# A nanobody against a glutaredoxin domain-containing protein from Verrucomicrobiota

This site on a glutaredoxin domain-containing protein from Verrucomicrobiota poses a mixed chemical problem. Proline, tryptophan and valine form a nonpolar patch beside a cluster of acidic side chains, so a binder has to accommodate both a surface that sheds water readily and one that holds on to it. All structures and outcomes here are computed predictions, and none is a laboratory measurement.

Target sequence: MNKPILYIKQGCPWCVEALAYFEQKQLQLNVVDVRTDPSKMNDLLEVSGQSKTPTLKNGDFVVADFDLEEFEEALSQNPIEAKKLGF

Starting nanobody: EVQLVESGGGVVQPGGSLRLSCAASGFTISGIFLYWYRQAAGIERELIASILADGGTIYVDSVKGRFTISRDNSENTMYLQMNSLRAEDTGLYYCATAFRLRYDKEVVWGQGTLVTVSS

In silico complex, binder last:
């Protein structure tokens, strides 16, 4: 079982909020900064079809370009995925 | 109207100190995320310090141990204390916060305050 991946960009305020939120929830993540590693931008595009951050991937479950309200709505619509993440 | 206004920039010698202020109007800064960015000539704007809703702080490596972000809720003002300044710290410093307005995610920027570190 792999840790979820959080794609971020340096300088993105929504990414700062997401990181703080996941730290508070004690969610262990692989954090990937696509701004400082351009090869990881290709990964983000494949995962989400877009270049926007923050984007979370856990297996086949993807929440792209979210703020925290949008993320929690995605979990409410996907309770099995929420449980896998420990929510 | 929501505004952020930076002040406290100036010219300082290497090794010196400056304290920047970011006064907020039109909203209350307590309990929200606030940020300092800097922009050197020819370089994209860089996030350098963040103060989180719970008061935690995050810094990029290039400023850790030298810069301190803080907030004073009673003055509705955020600060950046900059110590041990170096020539590479020269640039325009912006404070910022991010709002969500229904369908729009927006970043509110100040006008910037110039910091020049030169001998």
């Amino acid at each position: 079982m792999n840790k979820p991946i959080l794609y971020i960009k340096q300088g993105c305020p929504w990414c700062v909020e997401a990181l703080a939120y996941f730290e508070q929830k004690q969610l262990q993540l692989n954090v990937v900064d696509v701004r400082t590693d351009p090869s990881k931008m290709n990964d983000l595009l494949e995962v989400s079809g877009q270049s926007k951050t923050p984007t979370l991937k856990n297996g086949d479950f993807v929440v792209a370009d979210f703020d925290l309200e949008e993320f929690e709505e995605a979990l409410s619509q996907n309770p099995i995925e929420a449980k896998k993440l420990g929510f | 109207e929501v505004q952020l206004v930076e002040s406290g920039g100036g010219v300082v010698q290497p090794g010196g100190s400056l304290r920047l202020s970011c006064a907020a109007s039109g909203f209350t800064i307590s309990g929200i995320f606030l940020y300092w960015y800097r922009q050197a000539a020819g370089i994209e704007r860089e996030l350098i310090a963040s103060i989180l809703a719970d008061g935690g702080t995050i810094y990029v490596d290039s400023v850790k141990g030298r810069f301190t972000i803080s907030r004073d809720n009673s003055e509705n003002t955020m600060y950046l204390q900059m110590n041990s300044l170096r020539a590479e710290d020269t640039g325009l410093y912006y404070c910022a916060t991010a709002f969500r307005l229904r369908y729009d995610k927006e970043v509110v920027w100040g006008q910037g305050t110039l910091v020049t570190v030169s001998s």

Numbering runs sequentially along each chain and follows no antibody scheme. In the starting design, which is the first lead, binder F33 and Y35 of CDR1 lie against the target helix carrying P13 and V16, while framework residues Y37 and L47 meet the loop at target G11. In CDR3, A98 rests on target P13 and W14, and the binder's R100 and K105 reach the acidic cluster.

Trial 1. I32K, in CDR1, sends computed binding down. Binder I32 has no lasting contact with the target, and the variant cannot be placed reliably, so contacts do not explain the loss. The isoleucine may help shape the loop that presents its neighbour F33.

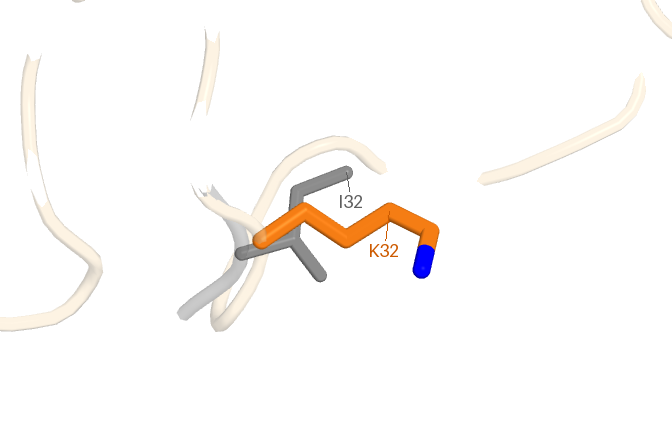
I32K laid onto the earlier pose, with the old side chain gray and the new one orange; target residues, blue in close-ups, are too distant to appear here. Here and below, any dashes link polar atoms that lie close in one sampled model; some don't hold up in repeat predictions, and the text doesn't count them.

Trial 2. With R100K, in CDR3, computed binding holds about level. The arginine lies against target D67 and E70 and forms salt bridges with both and with E69, whereas lysine keeps only the bridges to D67 and E70. A positive charge reaching those two acids appears to be enough. With nothing gained, the current lead keeps R100.

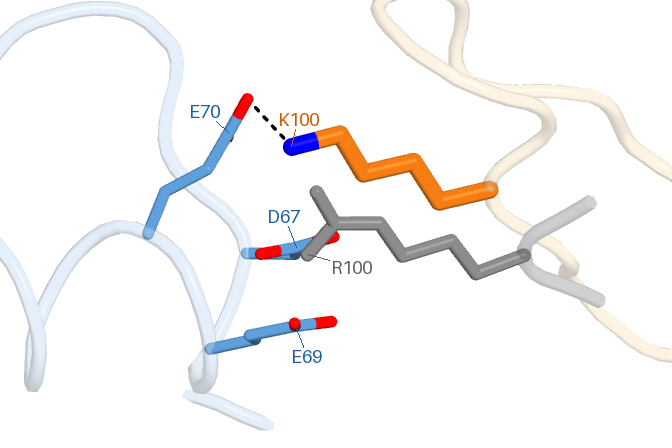
R100K with target D67, E69 and E70.

Trial 3. A98K, also in CDR3, takes computed binding down. Alanine sets its methyl group against target P13 and W14, while the lysine variant has no dependable bound position. A long, charged chain probably fits poorly against these rings, and A98 stays.

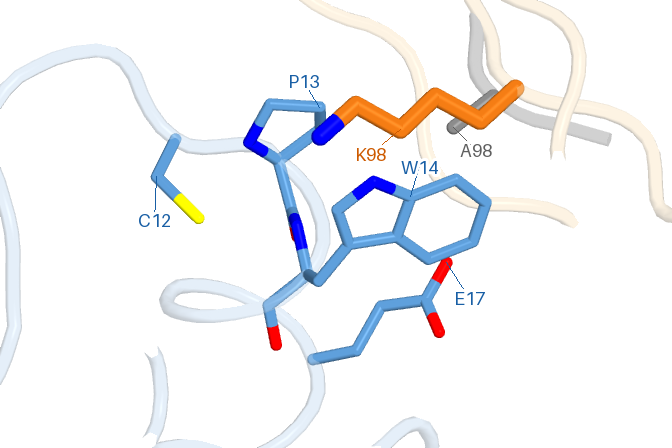
A98K laid onto the earlier pose, with target C12, P13, W14 and E17.

Trial 4. The edit is S50F, in CDR2, and computed binding goes down. Serine only grazes target V16. Phenylalanine could in principle cover more of that valine, but the predicted complex becomes uncertain, which suggests too little room for a ring. The edit is dropped.

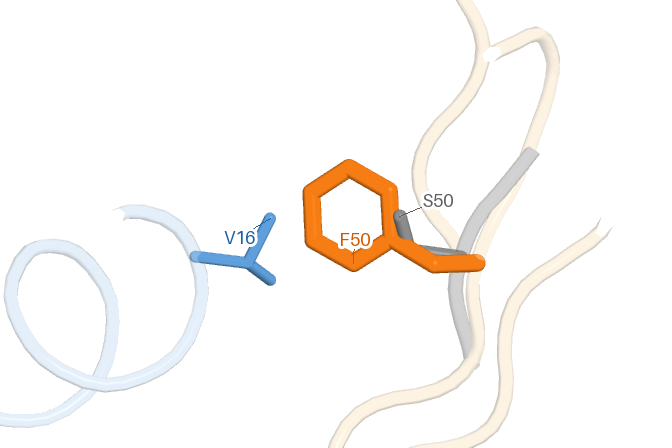
S50F laid onto the earlier pose, with target V16.

Trial 5. R100F+E106M changes two CDR3 residues, and computed binding goes down sharply. Binder R100 pairs with three target acids, whereas E106 merely brushes target W14, and the variant has no reliable placement. Loss of the salt bridges is a plausible cause, but the two edits cannot be separated. Neither is kept.

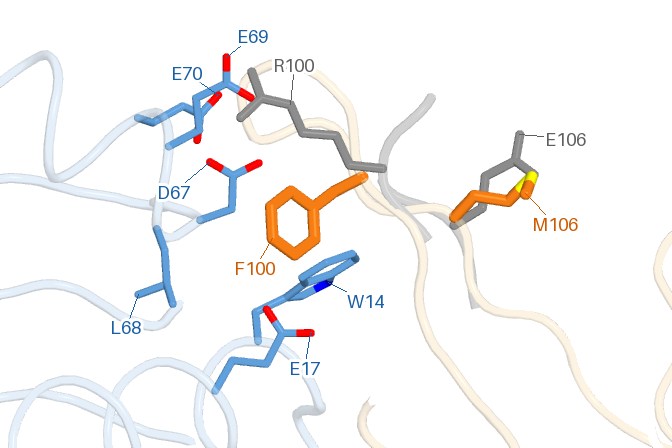
R100F+E106M laid onto the earlier pose, with target W14, E17 and D67 through E70.

Trial 6. After A98Q, computed binding goes down steeply. The alanine's fit against target P13 and W14 gives way to an uncertain complex. Glutamine is neutral, so size or polarity is a likelier common explanation for this result and that of A98K than charge alone. The starting design remains the current lead.

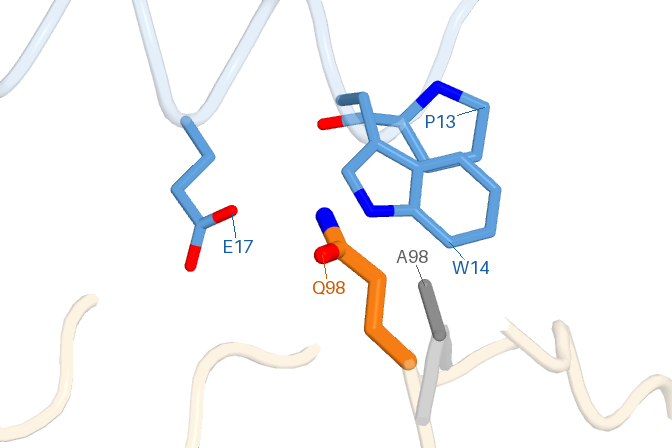
A98Q with target P13, W14 and E17.

Trial 7. V107I, in CDR3, sends computed binding up. Valine just reaches target P13, while isoleucine lies against both P13 and W14. The extra carbon presumably buries more of the nonpolar patch while preserving the branched shape of the side chain. This variant becomes the current lead.

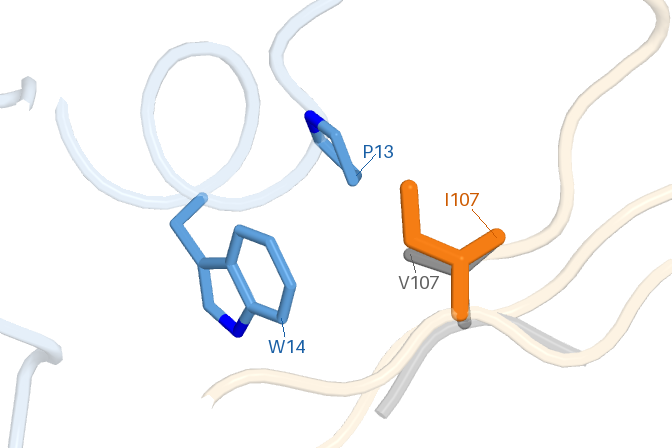
V107I with target P13 and W14.

Trial 8. With I58L+A98P, in CDR2 and CDR3, computed binding goes down by a wide margin. Beforehand, binder I58 skims target V16 and binder A98 sits on target P13 and W14; afterwards, no contacts can be assigned with confidence. Proline removes a backbone hydrogen bond donor and may distort the base of CDR3, though the leucine could also contribute. Both edits are set aside.

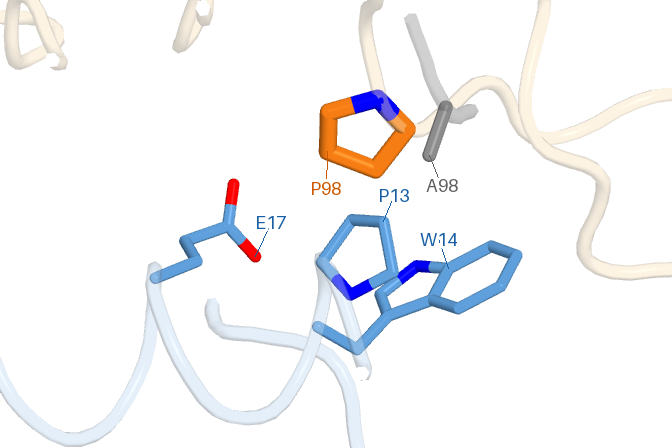
A98P with target P13, W14 and E17.

Trial 9. F99M, in CDR3, drives computed binding up sharply. Phenylalanine makes only glancing contact with target W14, and methionine has no persistent target contact, so the contacts do not account for the gain. A more flexible side chain may let the loop settle better around binder A98 and R100. The current lead now carries F99M+V107I.

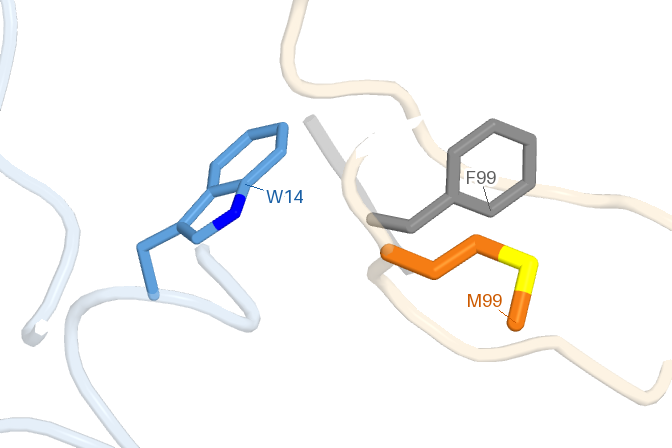
F99M with target W14.

Trial 10. D54N+Y103G edits CDR2 and CDR3 together, and computed binding goes up. Neither position holds a contact with the target before or after. Removing a negative charge might suit an acidic partner, and glycine might ease a turn in CDR3, but both ideas are conjecture and neither edit is tested alone. Both join the current lead.

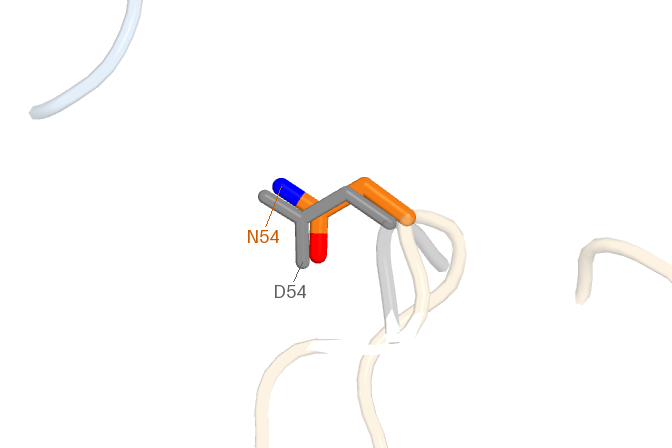
D54N, with no target residue near enough to draw.

Trial 11. D104R, in CDR3, leaves computed binding essentially unchanged. Neither side chain engages the target steadily. Even a full charge reversal makes little difference here, which argues that positive charge is not useful simply because the site is acidic. The current lead retains D104.

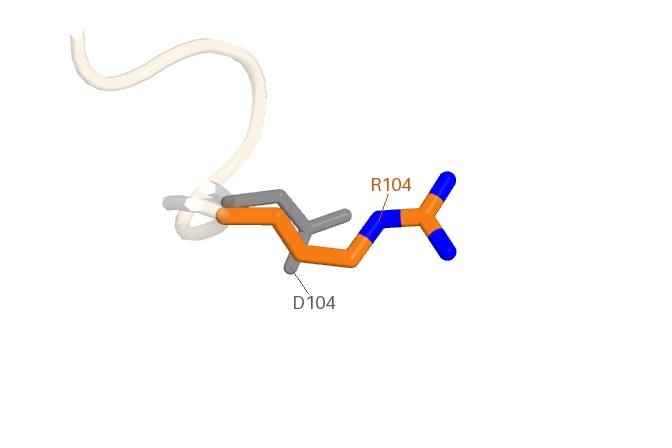
D104R, with no target residue near enough to draw.

Trial 12. R100Y brings computed binding down steeply. In the current lead, arginine forms salt bridges with target D67 and E70, while the tyrosine variant yields no trustworthy arrangement of the two proteins. Tyrosine can donate a hydrogen bond, but its bulky, neutral ring is probably a poor replacement for a flexible cation. R100 stays.

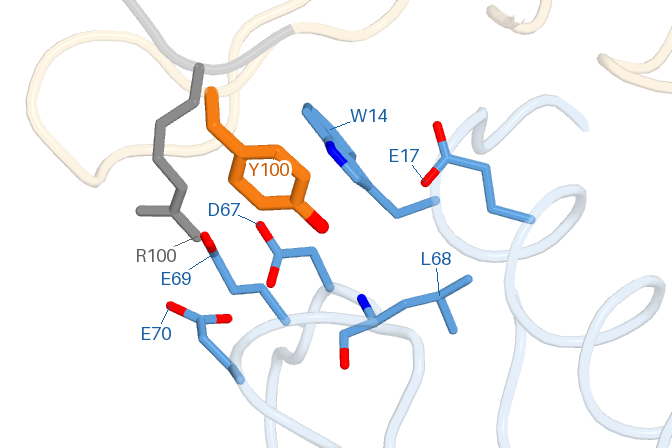
R100Y laid onto the earlier pose, with target W14, E17 and D67 through E70.

Trial 13. The edit is Y35L, in CDR1, and computed binding goes down sharply. Tyrosine covers target P13 and V16 and makes a hydrogen bond to the P13 backbone, whereas leucine keeps only the packing against P13. Binder F33 also gains contact with target P13 and loses it with A20, suggesting that the fit along the helix shifts. The edit is not kept.

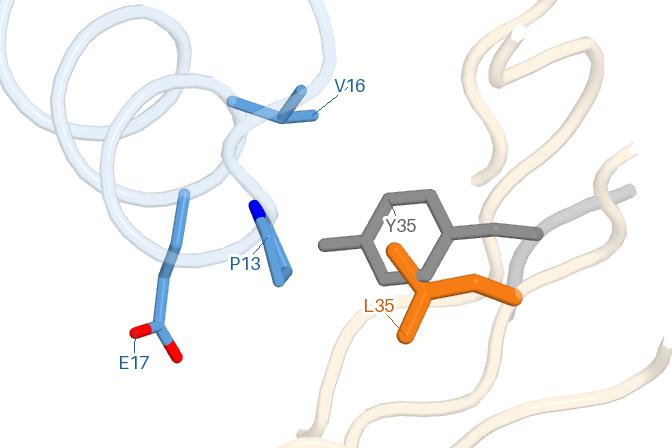
Y35L with target P13, V16 and E17.

Trial 14. With Y35I, computed binding again goes far down. In place of the tyrosine's defined contacts with target P13 and V16, there is no dependable complex. Leucine and isoleucine together suggest that nonpolar character is insufficient here, although they do not separate the value of the ring from that of the hydroxyl. Y35 remains.

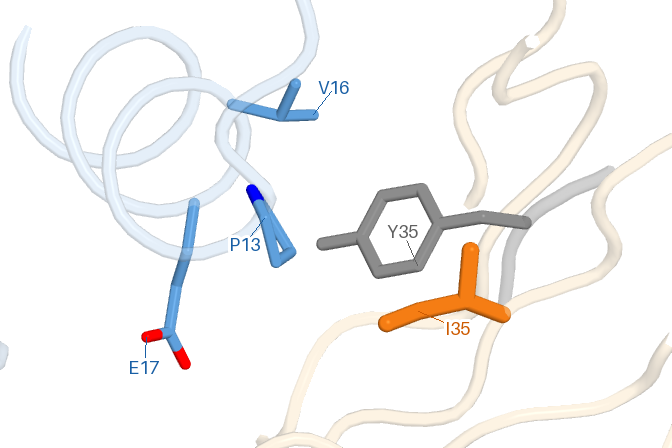
Y35I with target P13, V16 and E17.

Trial 15. R100S moves computed binding down. The salt bridges to target D67 and E70 disappear, and the short serine finds no stable partner on the target. The loss is smaller than with tyrosine, perhaps because serine removes the charge without introducing a rigid ring. The current lead is unchanged.

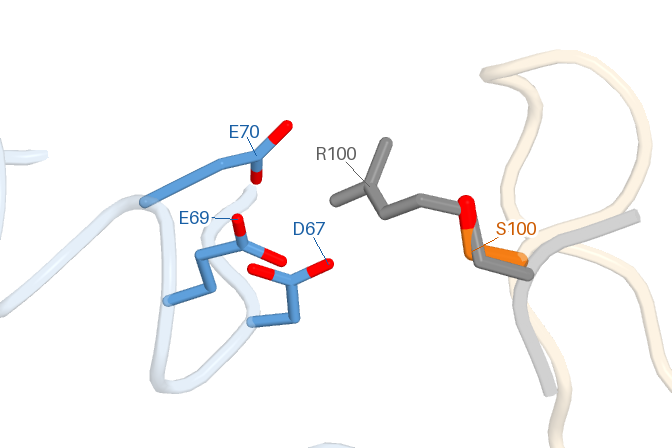
R100S with target D67, E69 and E70.

Trial 16. F33R, in CDR1, sends computed binding down by a large margin. Phenylalanine lies across target V16, E17 and A20, while the arginine variant cannot be positioned with confidence. Although target E17 offers a possible ionic partner, this face of the helix seems better suited to a nonpolar ring. F33 is retained.

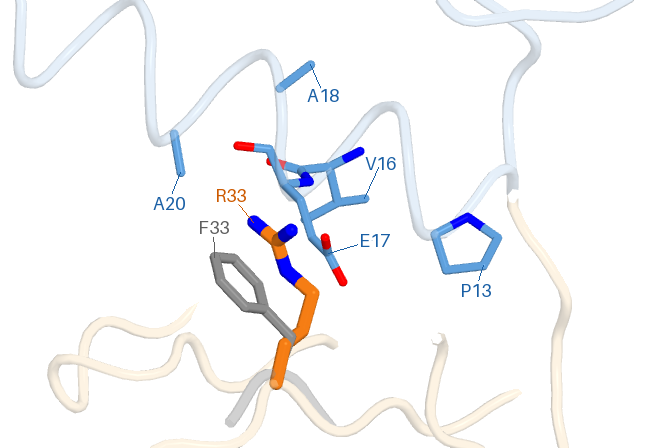
F33R laid onto the earlier pose, with target P13, V16, E17, A18 and A20.

The best design in the series carries D54N+F99M+Y103G+V107I. Its computed binding is far above that of the start, and its interface is predicted with confidence.

Final nanobody: EVQLVESGGGVVQPGGSLRLSCAASGFTISGIFLYWYRQAAGIERELIASILANGGTIYVDSVKGRFTISRDNSENTMYLQMNSLRAEDTGLYYCATAMRLRGDKEIVWGQGTLVTVSS

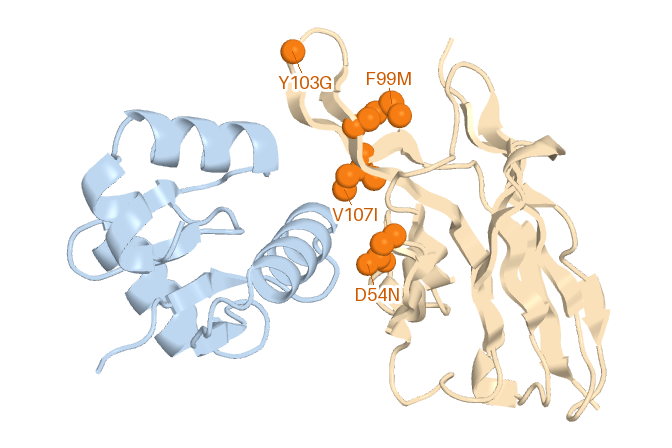
The whole final complex, with the target pale blue, the binder pale orange and the side chains that differ from the start as orange spheres.

For this target, the predictions favor close coverage of the nonpolar patch: phenylalanine at binder position 33, tyrosine with its hydrogen bond to the target backbone at 35, a small alanine at 98 and isoleucine at 107. Toward target D67 and E70, they favor a long cation at binder position 100, either arginine or lysine. Binder Y37 and L47 against target G11, and binder K105 against target W14 and the acids, complete the modelled interface, though no trial varies them. Away from direct contact, the preferred binder residues are M99 and the combination of N54 with G103.

The predictions disfavor longer polar side chains at binder position 98, a bulky ring at 50, aliphatic replacements at 35 and neutral residues at 100. Positive charge appears useful where it meets the acidic cluster directly, makes little difference at 104, and is best avoided at 32 and 33.